How do you get a small helical protein to settle on a surface crowded with carboxylates? The site in question, on a Knr4/Smi1-like domain-containing protein from Campylobacter, has aspartates and glutamates spread over loops and helices, with a few basic and hydrophobic side chains among them. Charged groups are comfortable in water, so a binder has to repay the cost of any solvent it displaces.

The target sequence: MIFDELIDALAQNSWQIRRRDEICPPRSEFLGGRFKNLSEDFYRFVCSFEILSDAADAVWFVSARDYASPSADEAEFCYEDFEKDSLECADNDAQRAAVRAFWSECLPFLFSVRGERCFAGILTQGADAGKIVFGAEPIYEDALVIAQNFEEFIALFLAALTDKSAAKYPLSCFV

The starting 64-residue minibinder: MSDLERALRRIIRLSERDVEAKVEEVKELMERMGATPRAQERVYAFLRESPGGRPVYQYFRENR

This is the structural model for those sequences.
């Protein structure tokens, strides 16, 4: 399974890893139905760990627990925080609507604050559902398609992780 | 309420003229607590959502 290969590679790169033993809610109902148009592989991935972050805790994958409980008492970084930052900085209602429209279709699943603040997200709706985008400050919503699906993204990420000297922007932001 | 949130609220209630001072107090707090980069993002989110914290949050957003 490609996920086992990824986990082994991350462990060899000093990532902090904790596997999940609990069963996730049905995919069709998870996170208000946002997962219904996404691959079974993506759903299984986010359900497979509790912690998946680099040694410095500056780059991390979002877990099913993080999606379900963004406002816990000892809350970790909320996956909606980049959207909230963009909304705070918007000048008018048209900009706020555009920000909300982008994030309604894009589910971020990987964050980096090691350098520039950036993310990888998966599109959840329309003809582009399942495609992977990359966005970075100062305008996260000006995102670029970087992979056609989650499996392709993981393969690119794994290649970058195993040969960091050859890793290119934007994958180099995460490895 | 966590000790971190209590300390942050105390810092936020300094005078408005002291945004730079509040920024330095927040930086010192995060350093003392050993906040990882991920944990620092939690602090920034707290500042964004707290009344009186927004000028400090905006400083961090603009100057990282």
């Amino acid at each position: 399974m490609i996920f086992d290969e990824l986990i082994d590679a991350l462990a060899q790169n000093s990532w902090q890893i904790r596997r999940r033993d609990e069963i996730c809610p049905p995919r069709s109902e998870f996170l208000g139905g946002r997962f219904k148009n996404l691959s079974e592989d993506f759903y299984r991935f986010v359900c497979s760990f509790e912690i998946l972050s680099d040694a410095a805790d500056a780059v991390w994958f979002v877990s099913a627990r993080d999606y379900a409980s963004p406002s816990a008492d000892e809350a970790e970084f909320c996956y909606e925080d980049f959207e909230k930052d963009s909304l705070e900085c918007a000048d008018n209602d048209a900009q706020r609507a555009a920000v909300r429209a982008f994030w309604s279709e894009c589910l971020p699943f990987l964050f980096s604050v090691r350098g520039e603040r950036c993310f990888a997200g998966i599109l959840t709706q329309g003809a582009d559902a399942g495609k992977i985008v990359f966005g970075a400050e100062p305008i996260y919503e000006d995102a670029l398609v970087i992979a056609q699906n989650f499996e392709e993204f993981i393969a690119l990420f794994l290649a970058a992780l195993t040969d960091k000297s050859a890793a290119k922007y934007p994958l180099s932001c995460f490895v | 309420m966590s000790d971190l949130e209590r300390a942050l609220r105390r810092i936020i209630r300094l005078s408005e003229r002291d945004v730079e001072a509040k920024v330095e107090e927040v930086k010192e707090l995060m350093e003392r607590m050993g906040a990882t980069p991920r944990a620092q993002e939690r602090v920034y989110a707290f500042l964004r959502e707290s009344p009186g914290g927004r000028p400090v949050y905006q400083y961090f957003r603009e100057n990282r």

All structures and binding effects here are computed, not measured. Each design is built on the best one so far, the working design, and compared with it. Mutations are always in the binder, and target residues are labelled as such.

By the model's reckoning, R48E+R64W is a weaker binder than the starting design. R48, on helix 3, forms salt bridges with target D81 and D85, while the terminal R64 pairs with target E137. The variant cannot be placed reliably, but giving up those pairings and pointing a carboxylate at an acidic helix is a plausible cause.

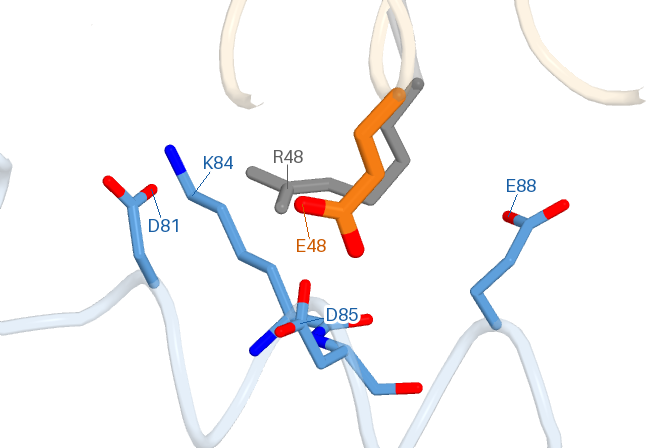
R48E laid onto the earlier pose near target D81, K84, D85 and E88, with the old side chain gray, the new one orange and target residues blue. These views use one predicted model apiece and draw its polar contacts as dashes; the description keeps to bonds found in a majority of the models.

The sequence containing P37F+R54N is predicted to bind more loosely. P37 rests against target A58, and R54, on helix 4, pairs with target E88. No dependable complex emerges. Phenylalanine may be too bulky for the proline's spot, and asparagine lacks arginine's reach and charge, so either could be responsible.

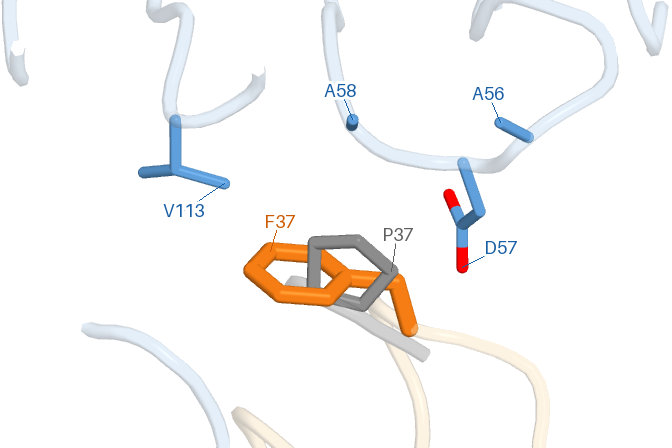
P37F beside target A56, D57, A58 and V113.

A39Q+Y57W probably improves binding, by the model's account, and becomes the working design. On helix 4, Y57 hydrogen-bonds to target D85 and leans on target E88; tryptophan trades the hydrogen bond for packing against both. Q39 only grazes target D57. Elsewhere, R54 gains packing and a backbone hydrogen bond with target E88, and E41 gains packing against target R117. The broader ring may seat the helix better, though neither mutation is tested alone.

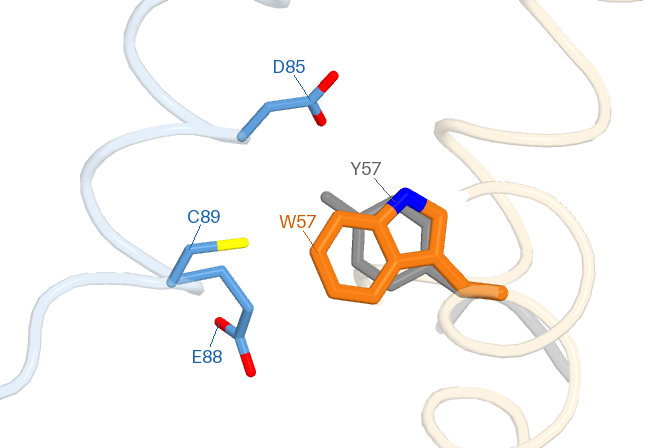
Y57W with target D85, E88 and C89.

With A45N+R64K in place, the binder is expected to hold the target more loosely. The contacts don't explain this well: N45 adds a hydrogen bond to target D81, which alanine hardly reaches, and K64 keeps the salt bridge to target E137. An extra hydrogen bond need not repay the cost of desolvating its partners.

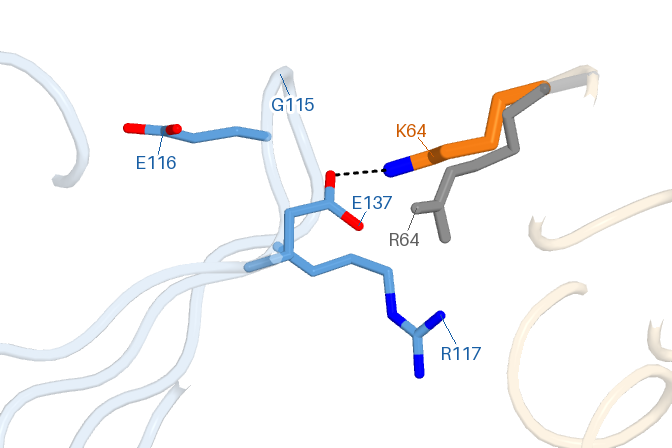
R64K near target R117 and E137.

Next is E5Y+P37V, and binding drops sharply, per the model. E5, on helix 1, lies against the like-charged target E74 but also hydrogen-bonds to the backbone of target A75. The variant has no trustworthy placement. Losing that bond, or the compact fit of P37 against target A58, could be the reason.

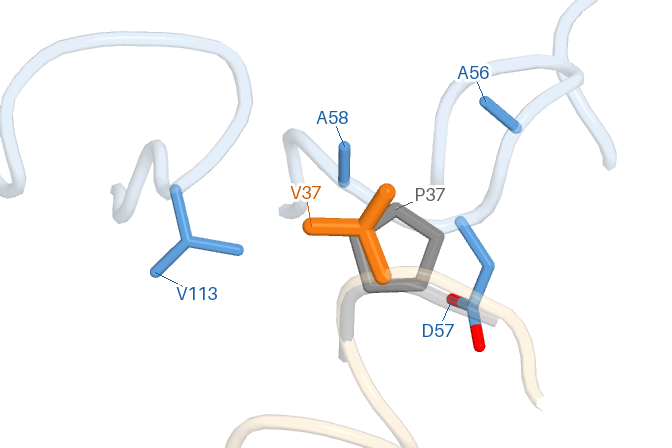
P37V beside target A56, D57, A58 and V113.

The model rates E41V+R48H a far weaker binder than the working design, and cannot settle how it docks. E41, on helix 3, pairs with target R117 and lies against target F77 and V113. Valine cannot make that salt bridge, and a short, mostly neutral histidine is probably a poor substitute for R48 between target D81 and D85.

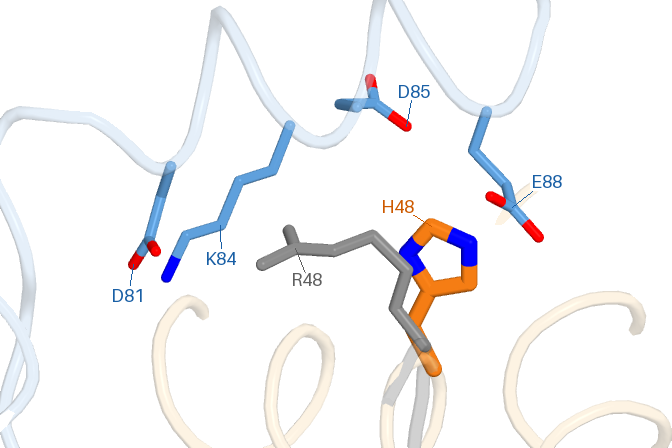
R48H with target D81, K84, D85 and E88.

The sequence containing E41D+R61E is computed to bind much more loosely, with no well-defined complex. Aspartate keeps the charge of E41 but is a methylene shorter, which may compromise its reach to target R117. Meanwhile, replacing R61, which touches target C89, brings another acid toward an acidic surface.

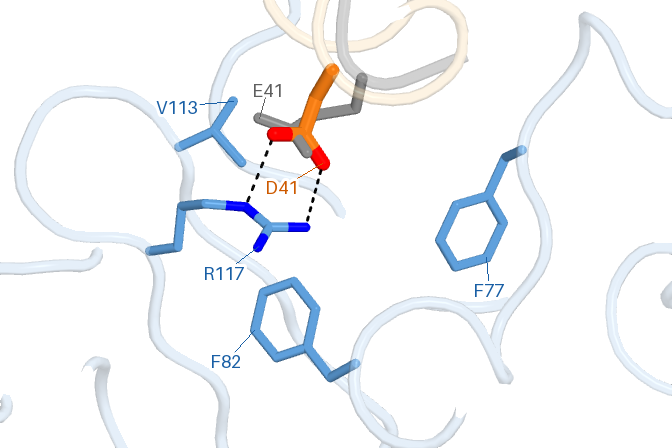
E41D among target F77, F82, V113 and R117.

R38N+R64E is predicted to impair binding severely. R38, on helix 3, forms salt bridges with target D57 and D66, lies against target W60, and shares a backbone hydrogen bond with target D57. The variant's geometry is uncertain, but asparagine is unlikely to span those partners, and E64 would face its own charge at target E137.

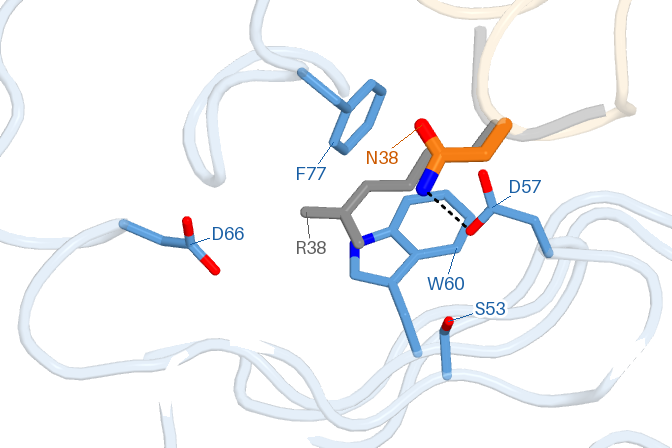
R38N with target D57, W60, D66 and F77.

Once R38W+R61F is introduced, the modelled grip is much looser and no clear binding mode remains. Aromatic rings could in principle pack against target W60 and C89, as the arginines do. They offer nothing to neutralize target D57 and D66, however, which suggests that bulk alone is insufficient.

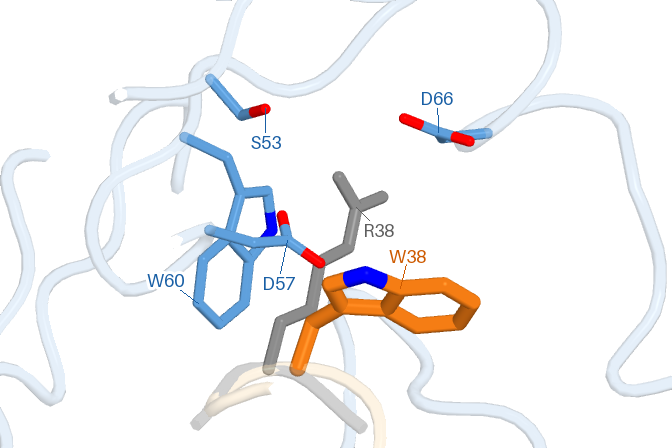
R38W overlaid on the earlier pose, with target S53, D57, W60 and D66.

Try D3E+E49D, and predicted binding rises, so both mutations join the working design. Position 3 has no steady target contact either way. E49, on helix 3, pairs with target K84 but also sits near target D81; the shorter aspartate withdraws from both, and neighbouring R48 gains packing against target D85. Relief of repulsion may outweigh the lost salt bridge, although D3E could contribute too.

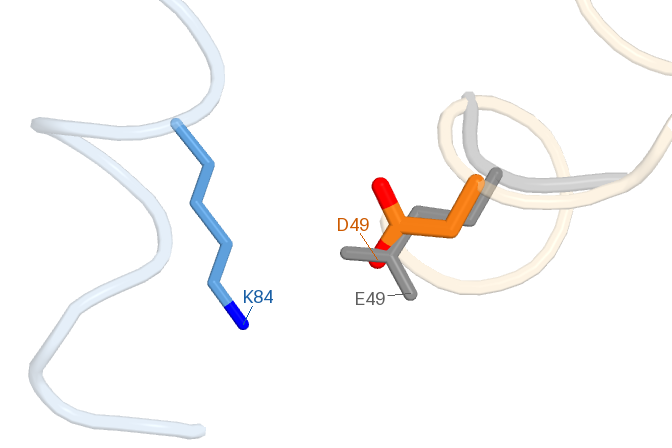
E49D and target K84.

By the model's estimate, T36V+A45V+R61M is a much weaker binder, with no reliable docking. The loop residue T36 hydrogen-bonds to target D57, and valine has a similar shape without the hydroxyl. V45 may crowd target D81, and M61 removes a positive charge near target C89. The three effects cannot be separated.

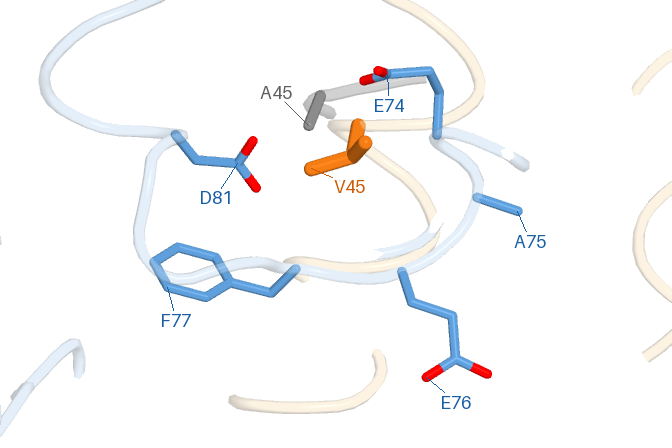
A45V near target A75, E76, F77 and D81.

The sequence containing R38Q+A45D is expected to bind far more loosely, and its position on the target is unresolved. Glutamine can donate hydrogen bonds but cannot replace the charge of R38 at target D57 and D66. D45 likely compounds this by putting a carboxylate beside target D81.

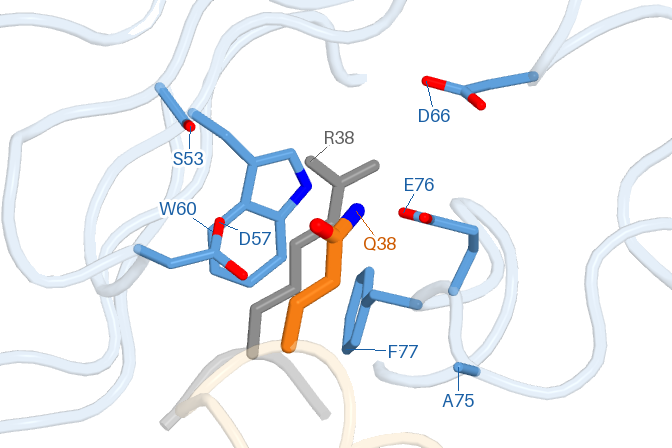
R38Q overlaid on the earlier pose, with target D57, W60, D66 and F77.

A35L+Q58R+N63H probably improves binding, according to the model, and is carried forward. Positions 35 and 63 make no steady target contact before or after, and R58, on helix 4, only brushes target E88. Added positive charge near an acidic patch might help, but the contacts leave this gain largely unexplained.

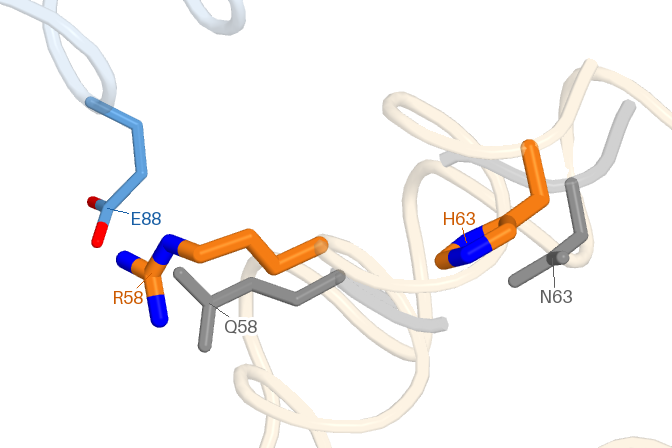
Q58R and N63H, with target E88.

With M1T+E5V+R38K, the binder is predicted to hold on much more loosely, in no definite orientation. M1 only skims target E74, and E5 sits unfavourably near that same acid, so neither seems a great loss. Lysine keeps the charge at 38 but lacks the flat, multi-donor guanidinium that suits target D57, D66 and W60. That makes R38K the likeliest cause, though it is not isolated.

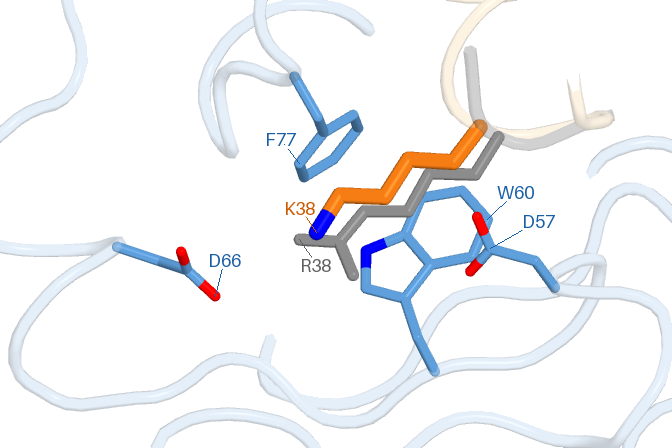
R38K overlaid on the earlier pose, with target D57, W60, D66 and F77.

Next comes E41P+R54V, and binding falls steeply, per the model. The salt bridges to target R117 and E88 both vanish, leaving P41 in faint contact with target D81 and V54 with target E88. Proline may also distort helix 3. R38 picks up a salt bridge to target E76, evidently without making up the difference.

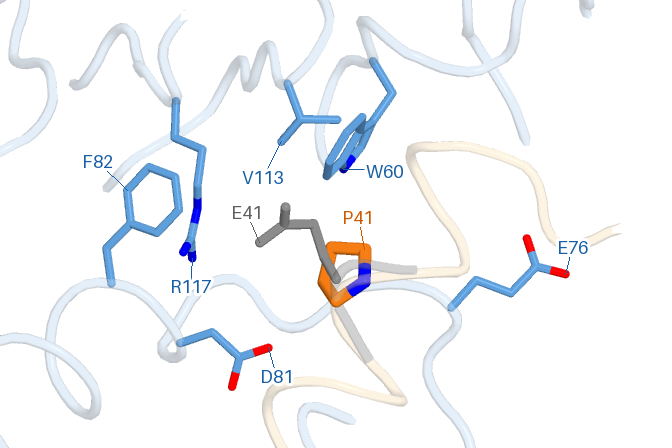
E41P with target W60, E76, D81, V113 and R117.

The model judges P37R+R38D a far weaker binder and finds no convincing placement for it. Aspartate at 38 would turn attraction to target D57 and D66 into repulsion. An arginine one position earlier does not rescue it, perhaps because adjacent helical side chains point in different directions.

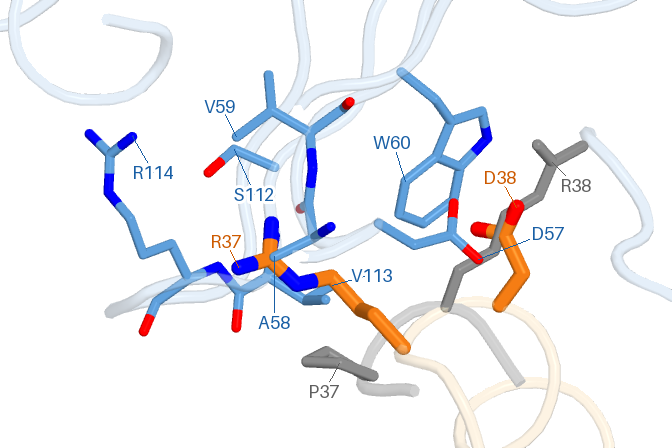
P37R and R38D overlaid on the earlier pose, with target D57, A58, W60 and V113.

The sequence containing E5L+P37V is computed to bind much more loosely, again without a settled complex. Leucine should remove the repulsion between E5 and target E74, so suspicion falls on losing the proline against target A58. Both designs with P37V also mutate E5, however, so the blame cannot be assigned.

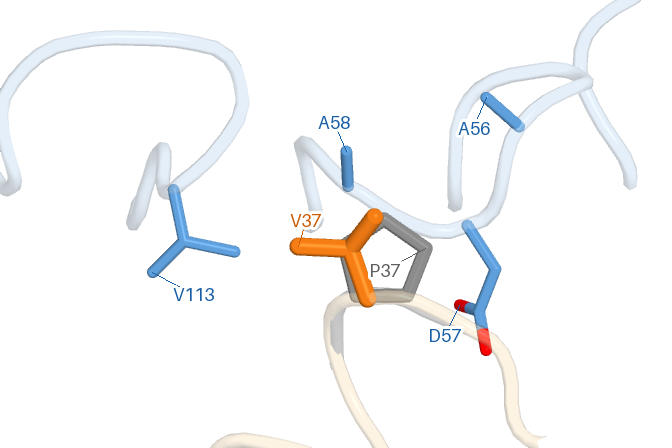
P37V against target A56, D57, A58 and V113.

E5K+R48D is predicted to impair binding greatly. K5 does gain a salt bridge to target D73. But R48 had paired with target D81 and D85 and hydrogen-bonded to the backbone of the former, whereas D48 faces like charges at target D85 and E88. A new pairing on helix 1 apparently cannot pay for that reversal.

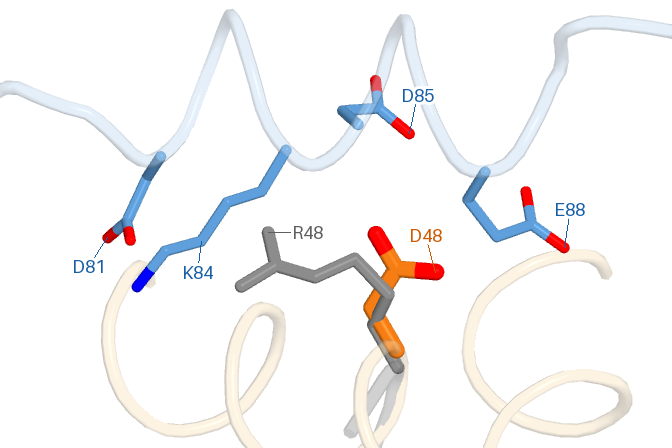
R48D with target D81, K84, D85 and E88.

The best design overall carries D3E+A35L+A39Q+E49D+Y57W+Q58R+N63H. It has a confidently modelled interface and is predicted to bind far better than the start.

Its sequence: MSELERALRRIIRLSERDVEAKVEEVKELMERMGLTPRQQERVYAFLRDSPGGRPVWRYFREHR

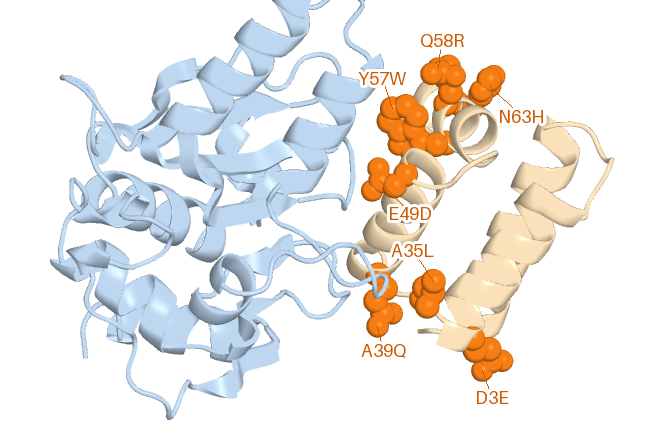
The final complex, with the target pale blue, the binder pale orange and side chains that differ from the start as orange spheres.

For this target, the predictions favor arginines that both pair with acids and pack along the surface. On helix 3, R38 engages target D57, D66 and W60, R48 engages target D81 and D85, and R42, never mutated here, also pairs with target D81. R54 and R64 meet target E88 and E137, while the basic target R117 is matched by a full-length glutamate at 41.

Around these, the favored design keeps a hydroxyl at 36, proline at 37 and a small residue at 45, with a broad aromatic at 57 and arginine at 61 lying along the target's helix. Because mutations always come in groups, each preference is an inference. The predictions argue against acids at 38, 45 or 48, against replacing R38 even with lysine, and against trading an established cluster of contacts for an isolated new one. The modelled gains come from leaving that charged core intact and adjusting the residues around it.